# Redesigning a minibinder for a Bacteroidales HTH LytTR-type domain-containing protein

Target sequence: MERHIIISKDAELVRIPQSSLVYVSAEGNYSYIVTRDGKKHLVTFQLGQIEDAINRQIDNEELLFLRIGRSLIINTEYIYLIDTSKQLLILSDFHGFQQELTASKEALTKLKAIIESTKND

Starting binder: RRLPLPALQRRYQRVLEAYSRASGTSVAALRARDERFDPRLEDDDDGALYRYVYRLFRSVLERLAAQ

Predicted complex (target, then binder):
């Protein structure tokens, strides 16, 4: 049975299968949660609140969800391409979902290095 | 799924060294930051990914303390 990530505050609860959460992007004081079906869901949680919830529920040793800069949390299982010179990150499920994202060269250089250091674990 | 402690220690060291090379910050300088690092206050691109290196370090310390 697949693990779910639960984020709850006040009257709002979000429950997402771990594998269905592709990325989260900041939107003002709120966030968009983007799921494998390509839909964006505006939620009343700040990006940091979502990151904290993930860190409480997913063991940090897995490095599954990583915060990239101030605006993104990504699911590393969906990384298809990192091009630091183009500031390009492409996430894909290889079954119809693909999302191009932009991040600084510095952030992507660090992300690429982290991914390379764990690729055989 | 939790790694065995020796594997976690190796992952931490490899990730720390990779981050050091990518950031241009020495391993020694990164380790000096660990005692004063607050991941909740980190808000720039230079430090955002370091929080995960720091959390690996914390995981190693916690598992060692439990022995």
């Amino acid at each position: 049975m697949e693990r779910h990530i639960i984020i709850s505050k006040d009257a709002e609860l979000v429950r997402i299968p771990q594998s269905s959460l592709v990325y989260v992007s900041a939107e003002g004081n709120y966030s968009y949660i983007v799921t494998r079906d390509g839909k964006k869901h505006l939620v009343t949680f700040q990006l940091g609140q979502i990151e904290d919830a993930i860190n409480r529920q997913i063991d940090n040793e897995e490095l599954l969800f990583l915060r990239i800069g101030r605006s993104l949390i990504i699911n590393t299982e969906y990384i298809y391409l990192i091009d630091t010179s183009k500031q390009l990150l492409i996430l894909s499920d290889f079954h119809g979902f693909q999302q191009e994202l932009t991040a600084s060269k510095e952030a992507l250089t660090k992300l690429k290095a982290i991914i390379e250091s764990t690729k055989n674990d | 799924r939790r790694l065995p402690l020796p594997a976690l220690q190796r992952r931490y060291q490899r990730v720390l060294e990779a981050y050091s090379r990518a950031s241009g910050t020495s391993v020694a300088a990164l380790r000096a930051r660990d005692e004063r690092f607050d991941p909740r206050l980190e808000d720039d691109d230079d430090g955002a990914l370091y929080r995960y290196v720091y959390r690996l370090f914390r995981s190693v310390l916690e598992r060692l303390a439990a022995q």

All structures and binding outcomes here are computational estimates, and none has been measured.

## Leu3 to Phe and Tyr54 to Phe

Together, Leu3 to Phe and Tyr54 to Phe are predicted to compromise binding severely. Leu3, in the binder's opening loop, makes a backbone hydrogen bond to target Glu61, while Tyr54 in helix 3 has no steady partner. The mutant yields no reliable pose to explain the loss, so the starting design remains the running best.

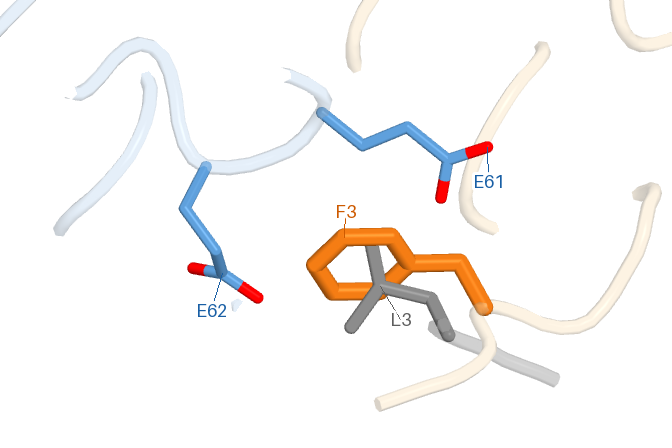
Leu3 to Phe beside target Glu61 and Glu62, with the old side chain gray, the new one orange and target residues blue. These views use one predicted model apiece and draw its polar contacts as dashes; the discussion ignores those that don't recur across predictions.

## Leu8 to Met and Asp45 to Asn

The binder bearing Leu8 to Met and Asp45 to Asn falls far below the running best in the predictions and is dropped. Leu8 in helix 1 rests against target Glu61, and loop residue Asp45 grazes target Gly69, Arg70, Ser104 and Lys110. Losing a negative charge near basic residues could hurt, but no dependable pose emerges.

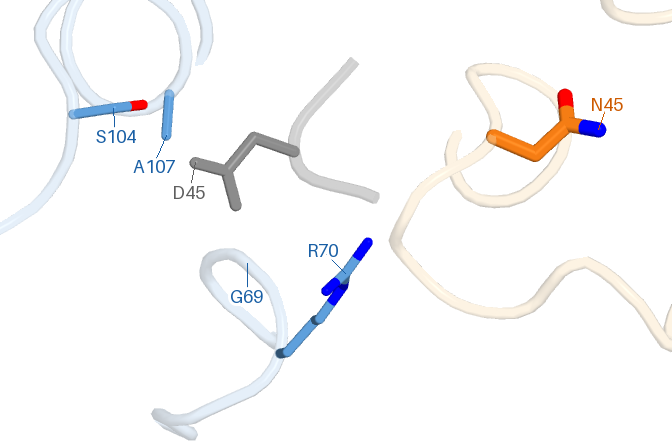
Asp45 to Asn, overlaid on the earlier pose, near target Gly69, Arg70 and Ser104.

## Val15 to His and Leu49 to Phe

With Val15 to His and Leu49 to Phe in place, predicted binding is far weaker, and neither is kept. Val15 in helix 1 brushes target Ile114, Ser117 and Thr118. Leu49 in helix 3 nestles among target Leu66, Ile68, Lys110, Leu111 and Ile114. Rings may crowd this largely hydrophobic patch, though the mutant cannot be placed confidently.

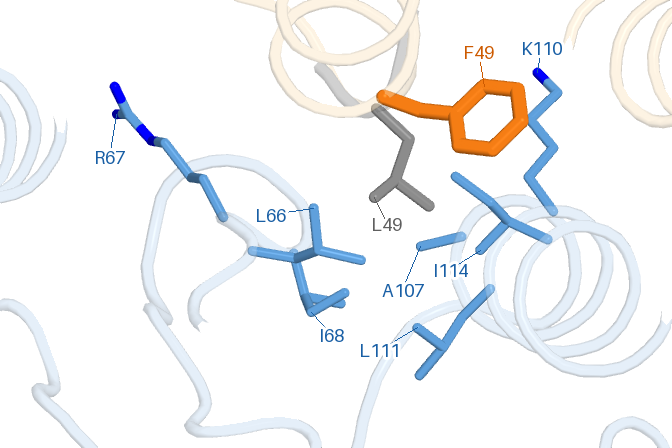
Leu49 to Phe among target Leu66, Ile68, Lys110, Leu111 and Ile114.

## Asp34 to Asn and Ser59 to Ala

The mutant combining Asp34 to Asn and Ser59 to Ala is the stronger predicted binder and becomes the running best. Position 34 in helix 2 has no steady target contact before or after. In helix 3, Ala59 gives up serine's faint touch on target Glu61, and binder Asp46 loses its salt bridge to target Lys110. These contacts do not explain the gain, although alanine generally favors helices.

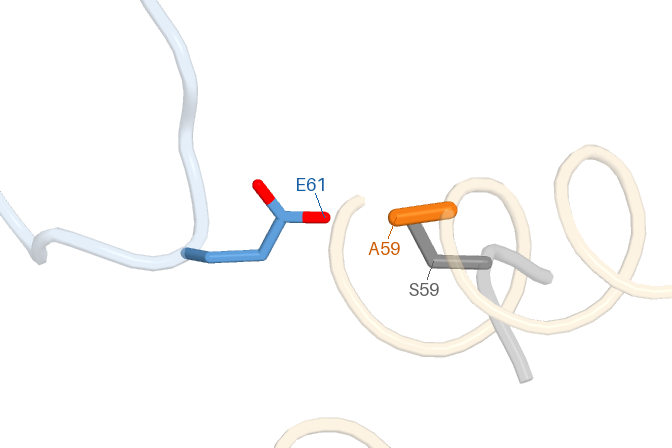
Ser59 to Ala near target Glu61.

## Val15 to His and Arg51 to Asn

In the model, Val15 to His with Arg51 to Asn sharply compromises binding, so both are discarded. His15 presses against target Leu63, Ile114, Ser117 and Thr118, but binder Leu49 loses target Leu66 and Ile68. In helix 3, Asn51 replaces a salt bridge to target Glu51 with a hydrogen bond. Either loss could outweigh the added packing.

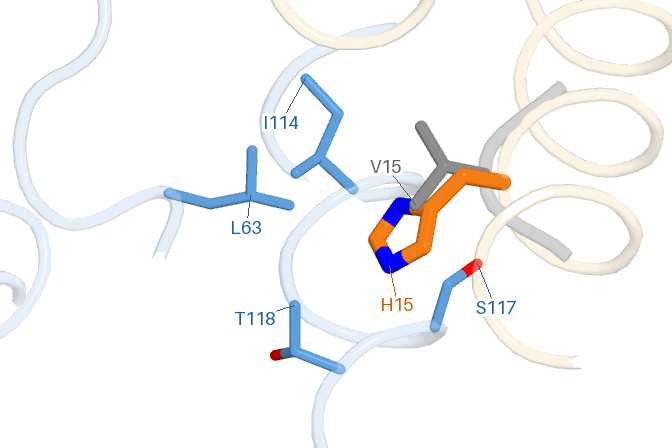
Val15 to His beside target Leu63, Ile114, Ser117 and Thr118.

## Val15 to Met and Leu49 to Trp

The binder bearing Val15 to Met and Leu49 to Trp is predicted to trail the running best badly and is set aside. Both original residues lie by target Ile114, and enlarging them again leaves no trustworthy pose. The replacements are hydrophobic, so size or shape is a plausible problem.

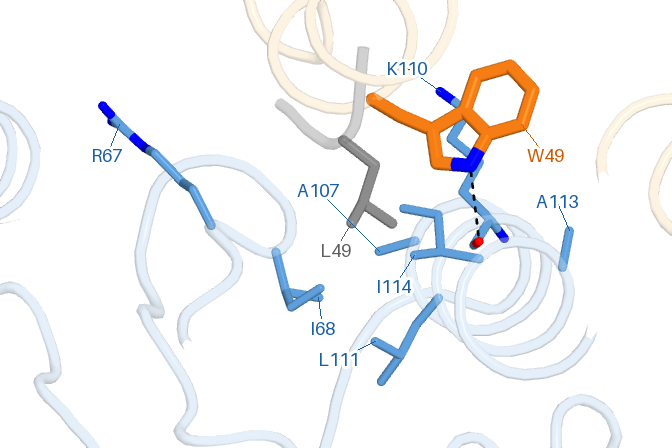
Leu49 to Trp among target Ile68, Lys110, Leu111 and Ile114.

## Leu3 to Phe and Phe57 to Tyr

With Leu3 to Phe and Phe57 to Tyr, the binder is expected to outbind the running best, and both carry forward. Where Leu3 only skims target Glu61, Phe3 makes a backbone hydrogen bond to it and lies against target Glu61, Glu62 and Asp121. Binder Arg1 gains a salt bridge to target Glu62, and binder Arg2 a backbone hydrogen bond to target Asp59.

The ring may settle the basic loop onto this acidic patch, while Tyr57 in helix 3 makes no steady contact. Phe3's earlier failure may reflect its pairing with Phe54 or the different background.

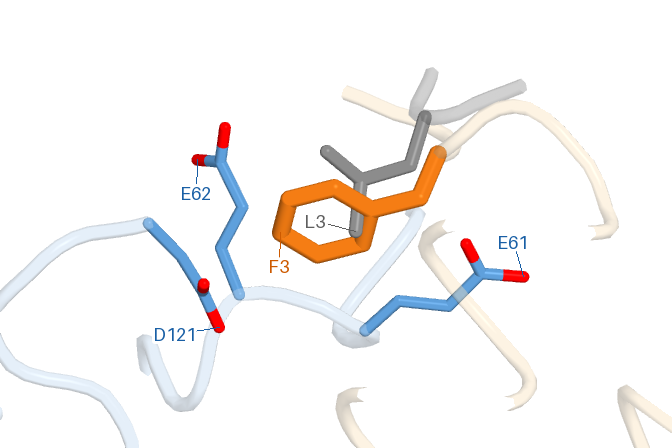
Leu3 to Phe beside target Glu61, Glu62 and Asp121.

## Val15 to Ala and Asp45 to Glu

The Val15 to Ala and Asp45 to Glu mutant is the weaker predicted binder and is not kept. The longer Glu45 hydrogen-bonds to target Ser104 and the Ala107 backbone instead of the Arg70 backbone. Ala15 no longer reaches target Ile114 or Thr118, and the binder's opening loop loses packing, which may outweigh the new bonds.

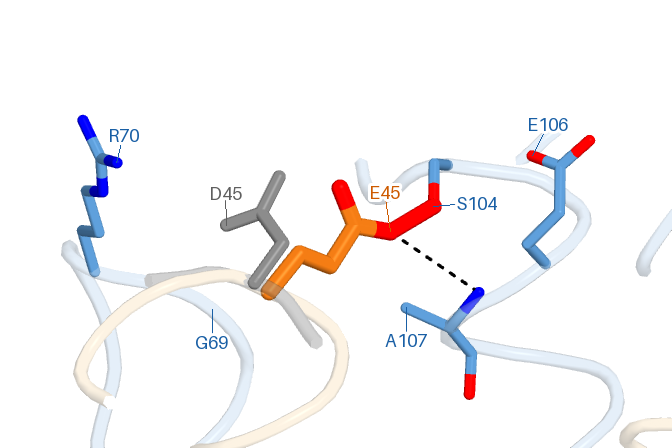
Asp45 to Glu near target Gly69, Arg70, Ser104 and Ala107.

## Ala22 to Asn and Arg51 to Tyr

Computed binding drops steeply with Ala22 to Asn and Arg51 to Tyr, so the running best stands. Ala22 in helix 1 fits against target Thr109 and Lys110, which the larger, polar Asn22 only grazes. Neutral Tyr51 cannot keep the salt bridge to target Glu51. Either substitution could be responsible.

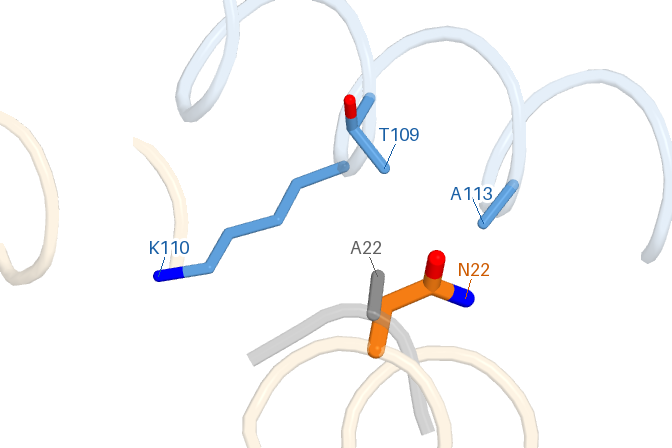
Ala22 to Asn near target Thr109, Lys110 and Ala113.

## Ala18 to Phe

The binder bearing Ala18 to Phe underperforms the running best in the model, so alanine stays. This helix 1 position extends its reach from target Ala113 to Glu116 and Ser117 too. However, binder Arg14, a turn away, loses its salt bridge to target Asp121, apparently a poor trade.

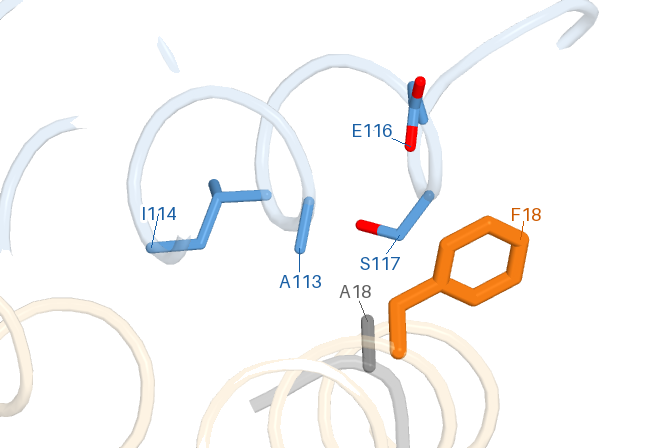
Ala18 to Phe beside target Ala113, Glu116 and Ser117.

## Phe3 to Leu

With Phe3 to Leu in place, the binder is predicted to underperform the running best, so Phe3 stays. Leucine keeps the backbone hydrogen bond to target Glu61 but loses the ring's packing. Binder Arg1 also loses its salt bridge to target Glu62. This lone reversal shows that Phe3 itself helps in the model.

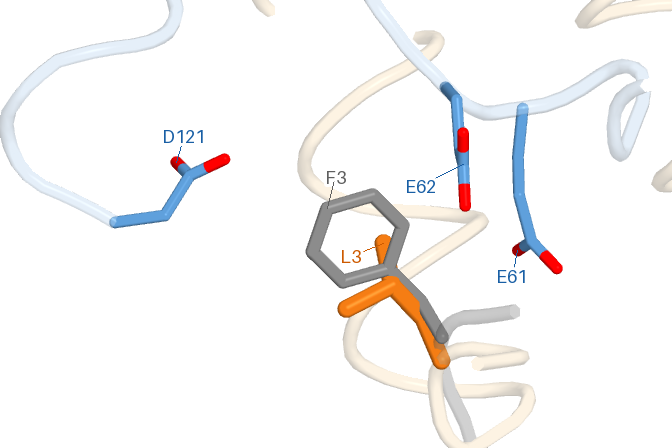
Phe3 to Leu beside target Glu61, Glu62 and Asp121.

## Arg1 to Tyr and Leu56 to Ala

The Arg1 to Tyr and Leu56 to Ala mutant is a much weaker predicted binder and is rejected. At the binder's tip, Tyr1 forfeits the salt bridge to target Glu62. Binder Arg2 takes it over but releases target Asp59 and Glu61. In helix 3, Ala56 loses leucine's packing against target Glu61, so both changes may loosen the hold on this acidic stretch.

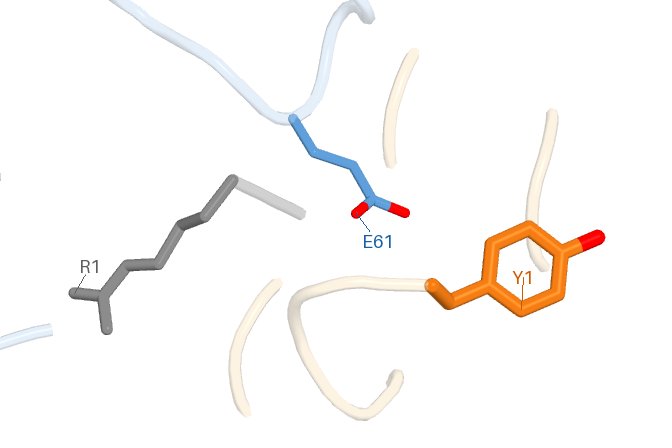
Arg1 to Tyr near target Glu61, with the old binder overlaid on the new pose.

## Arg14 to Ser

Arg14 to Ser is predicted to compromise binding and is not adopted. Serine preserves this helix 1 position's hydrogen bond to the backbone of target Ser117, but loses the salt bridge to target Asp121. Binder Phe3 also slips off that aspartate. As with Phe18, the charge pair seems to matter.

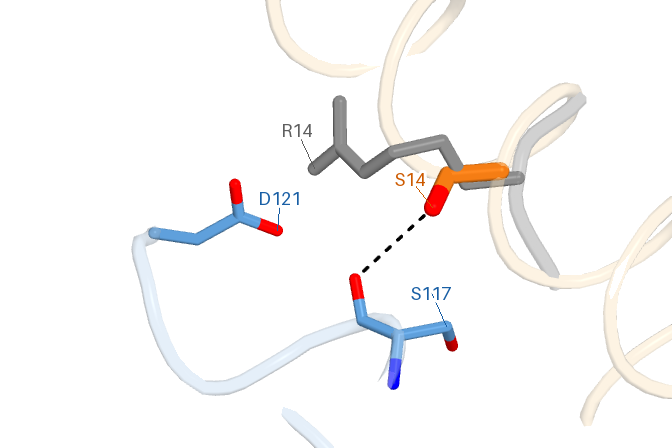
Arg14 to Ser beside target Ser117 and Asp121.

## Asp46 to Leu and Leu56 to Met

The binder bearing Asp46 to Leu and Leu56 to Met lags far behind the running best in predicted binding and is dropped. Leu46 removes a loop charge near target Lys110, and Met56 puts a more flexible chain where leucine meets target Glu61. Without a credible pose, the cause stays open.

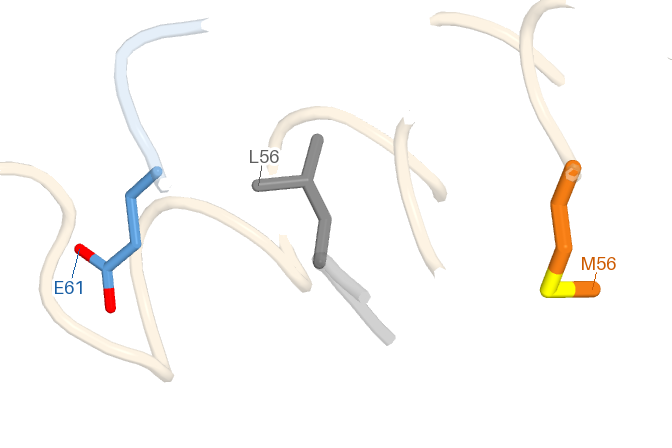
Leu56 to Met, overlaid on the earlier pose, near target Glu61.

## Tyr19 to Gln and Ala48 to Phe

With Tyr19 to Gln and Ala48 to Phe, modelled binding falls far short of the running best, and neither is retained. Gln19 in helix 1 loses tyrosine's contact with target Lys110. Loop residue Ala48 sits against target Arg67 and Gly69, whereas Phe48 spreads across target Leu66, Arg67, Ile68, Ala107 and Leu111. Binder Leu49 loses target Leu66, suggesting that the ring competes with its neighbor.

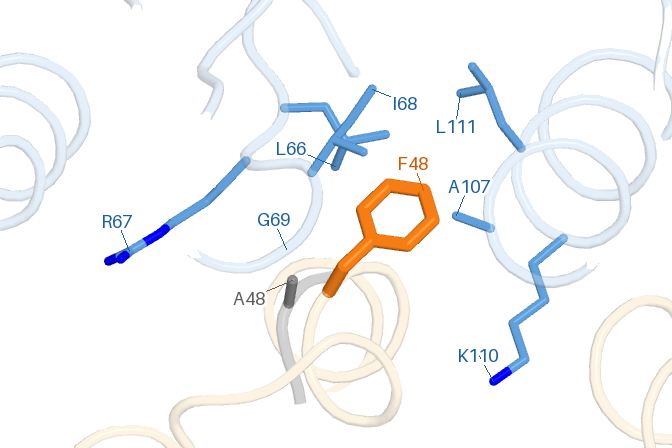
Ala48 to Phe among target Leu66, Arg67, Ile68, Ala107 and Leu111.

## Arg55 to Val

The Arg55 to Val mutant is the stronger predicted binder and becomes the running best. In helix 3, Val55 keeps arginine's contact with target Asn60 but gives up target Asn55. Binder Tyr52 gains a hydrogen bond to the backbone of target Arg67, and binder Leu56 reaches target Leu63. The compact side chain may let the helix seat better, even as binder Asp43 and Ala48 lose contacts.

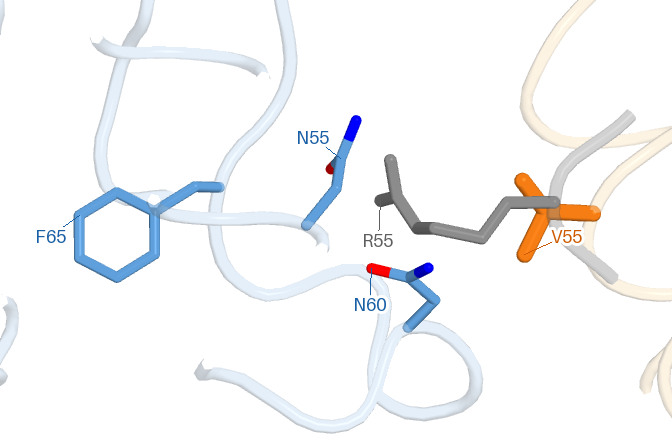
Arg55 to Val near target Asn55, Asn60 and Phe65.

## The final design

The overall best carries Leu3 to Phe, Asp34 to Asn, Arg55 to Val, Phe57 to Tyr and Ser59 to Ala. Its interface is confidently modelled, and its predicted binding is far better than the starting design's.

Final binder: RRFPLPALQRRYQRVLEAYSRASGTSVAALRARNERFDPRLEDDDDGALYRYVYVLYRAVLERLAAQ

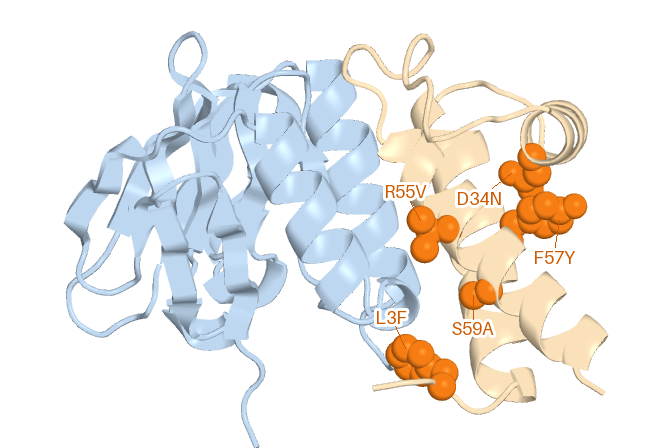
The final complex, with the target pale blue, the binder pale orange and changed side chains as orange spheres.

## What this target wants

The predictions favor arginines facing the target's acids: binder Arg1 with target Glu62, Arg11 and Arg14 with target Asp121, Arg51 with target Glu51, and Arg63 with target Glu61. Packing comes from binder Tyr52 and Leu56 around target Leu63, and from binder Tyr19, Ala22 and Leu49 around target Lys110.

Single substitutions give the clearest guidance, favoring an aromatic ring at binder position 3, arginine at 14, small alanine at 18 and compact valine at 55. Paired substitutions suggest, less certainly, keeping Val15, Arg51 and Leu56 and avoiding aromatic bulk at 48 and 49. Extra contact at one position tends to lower predicted binding when it comes at the cost of a neighbor's packing or salt bridge.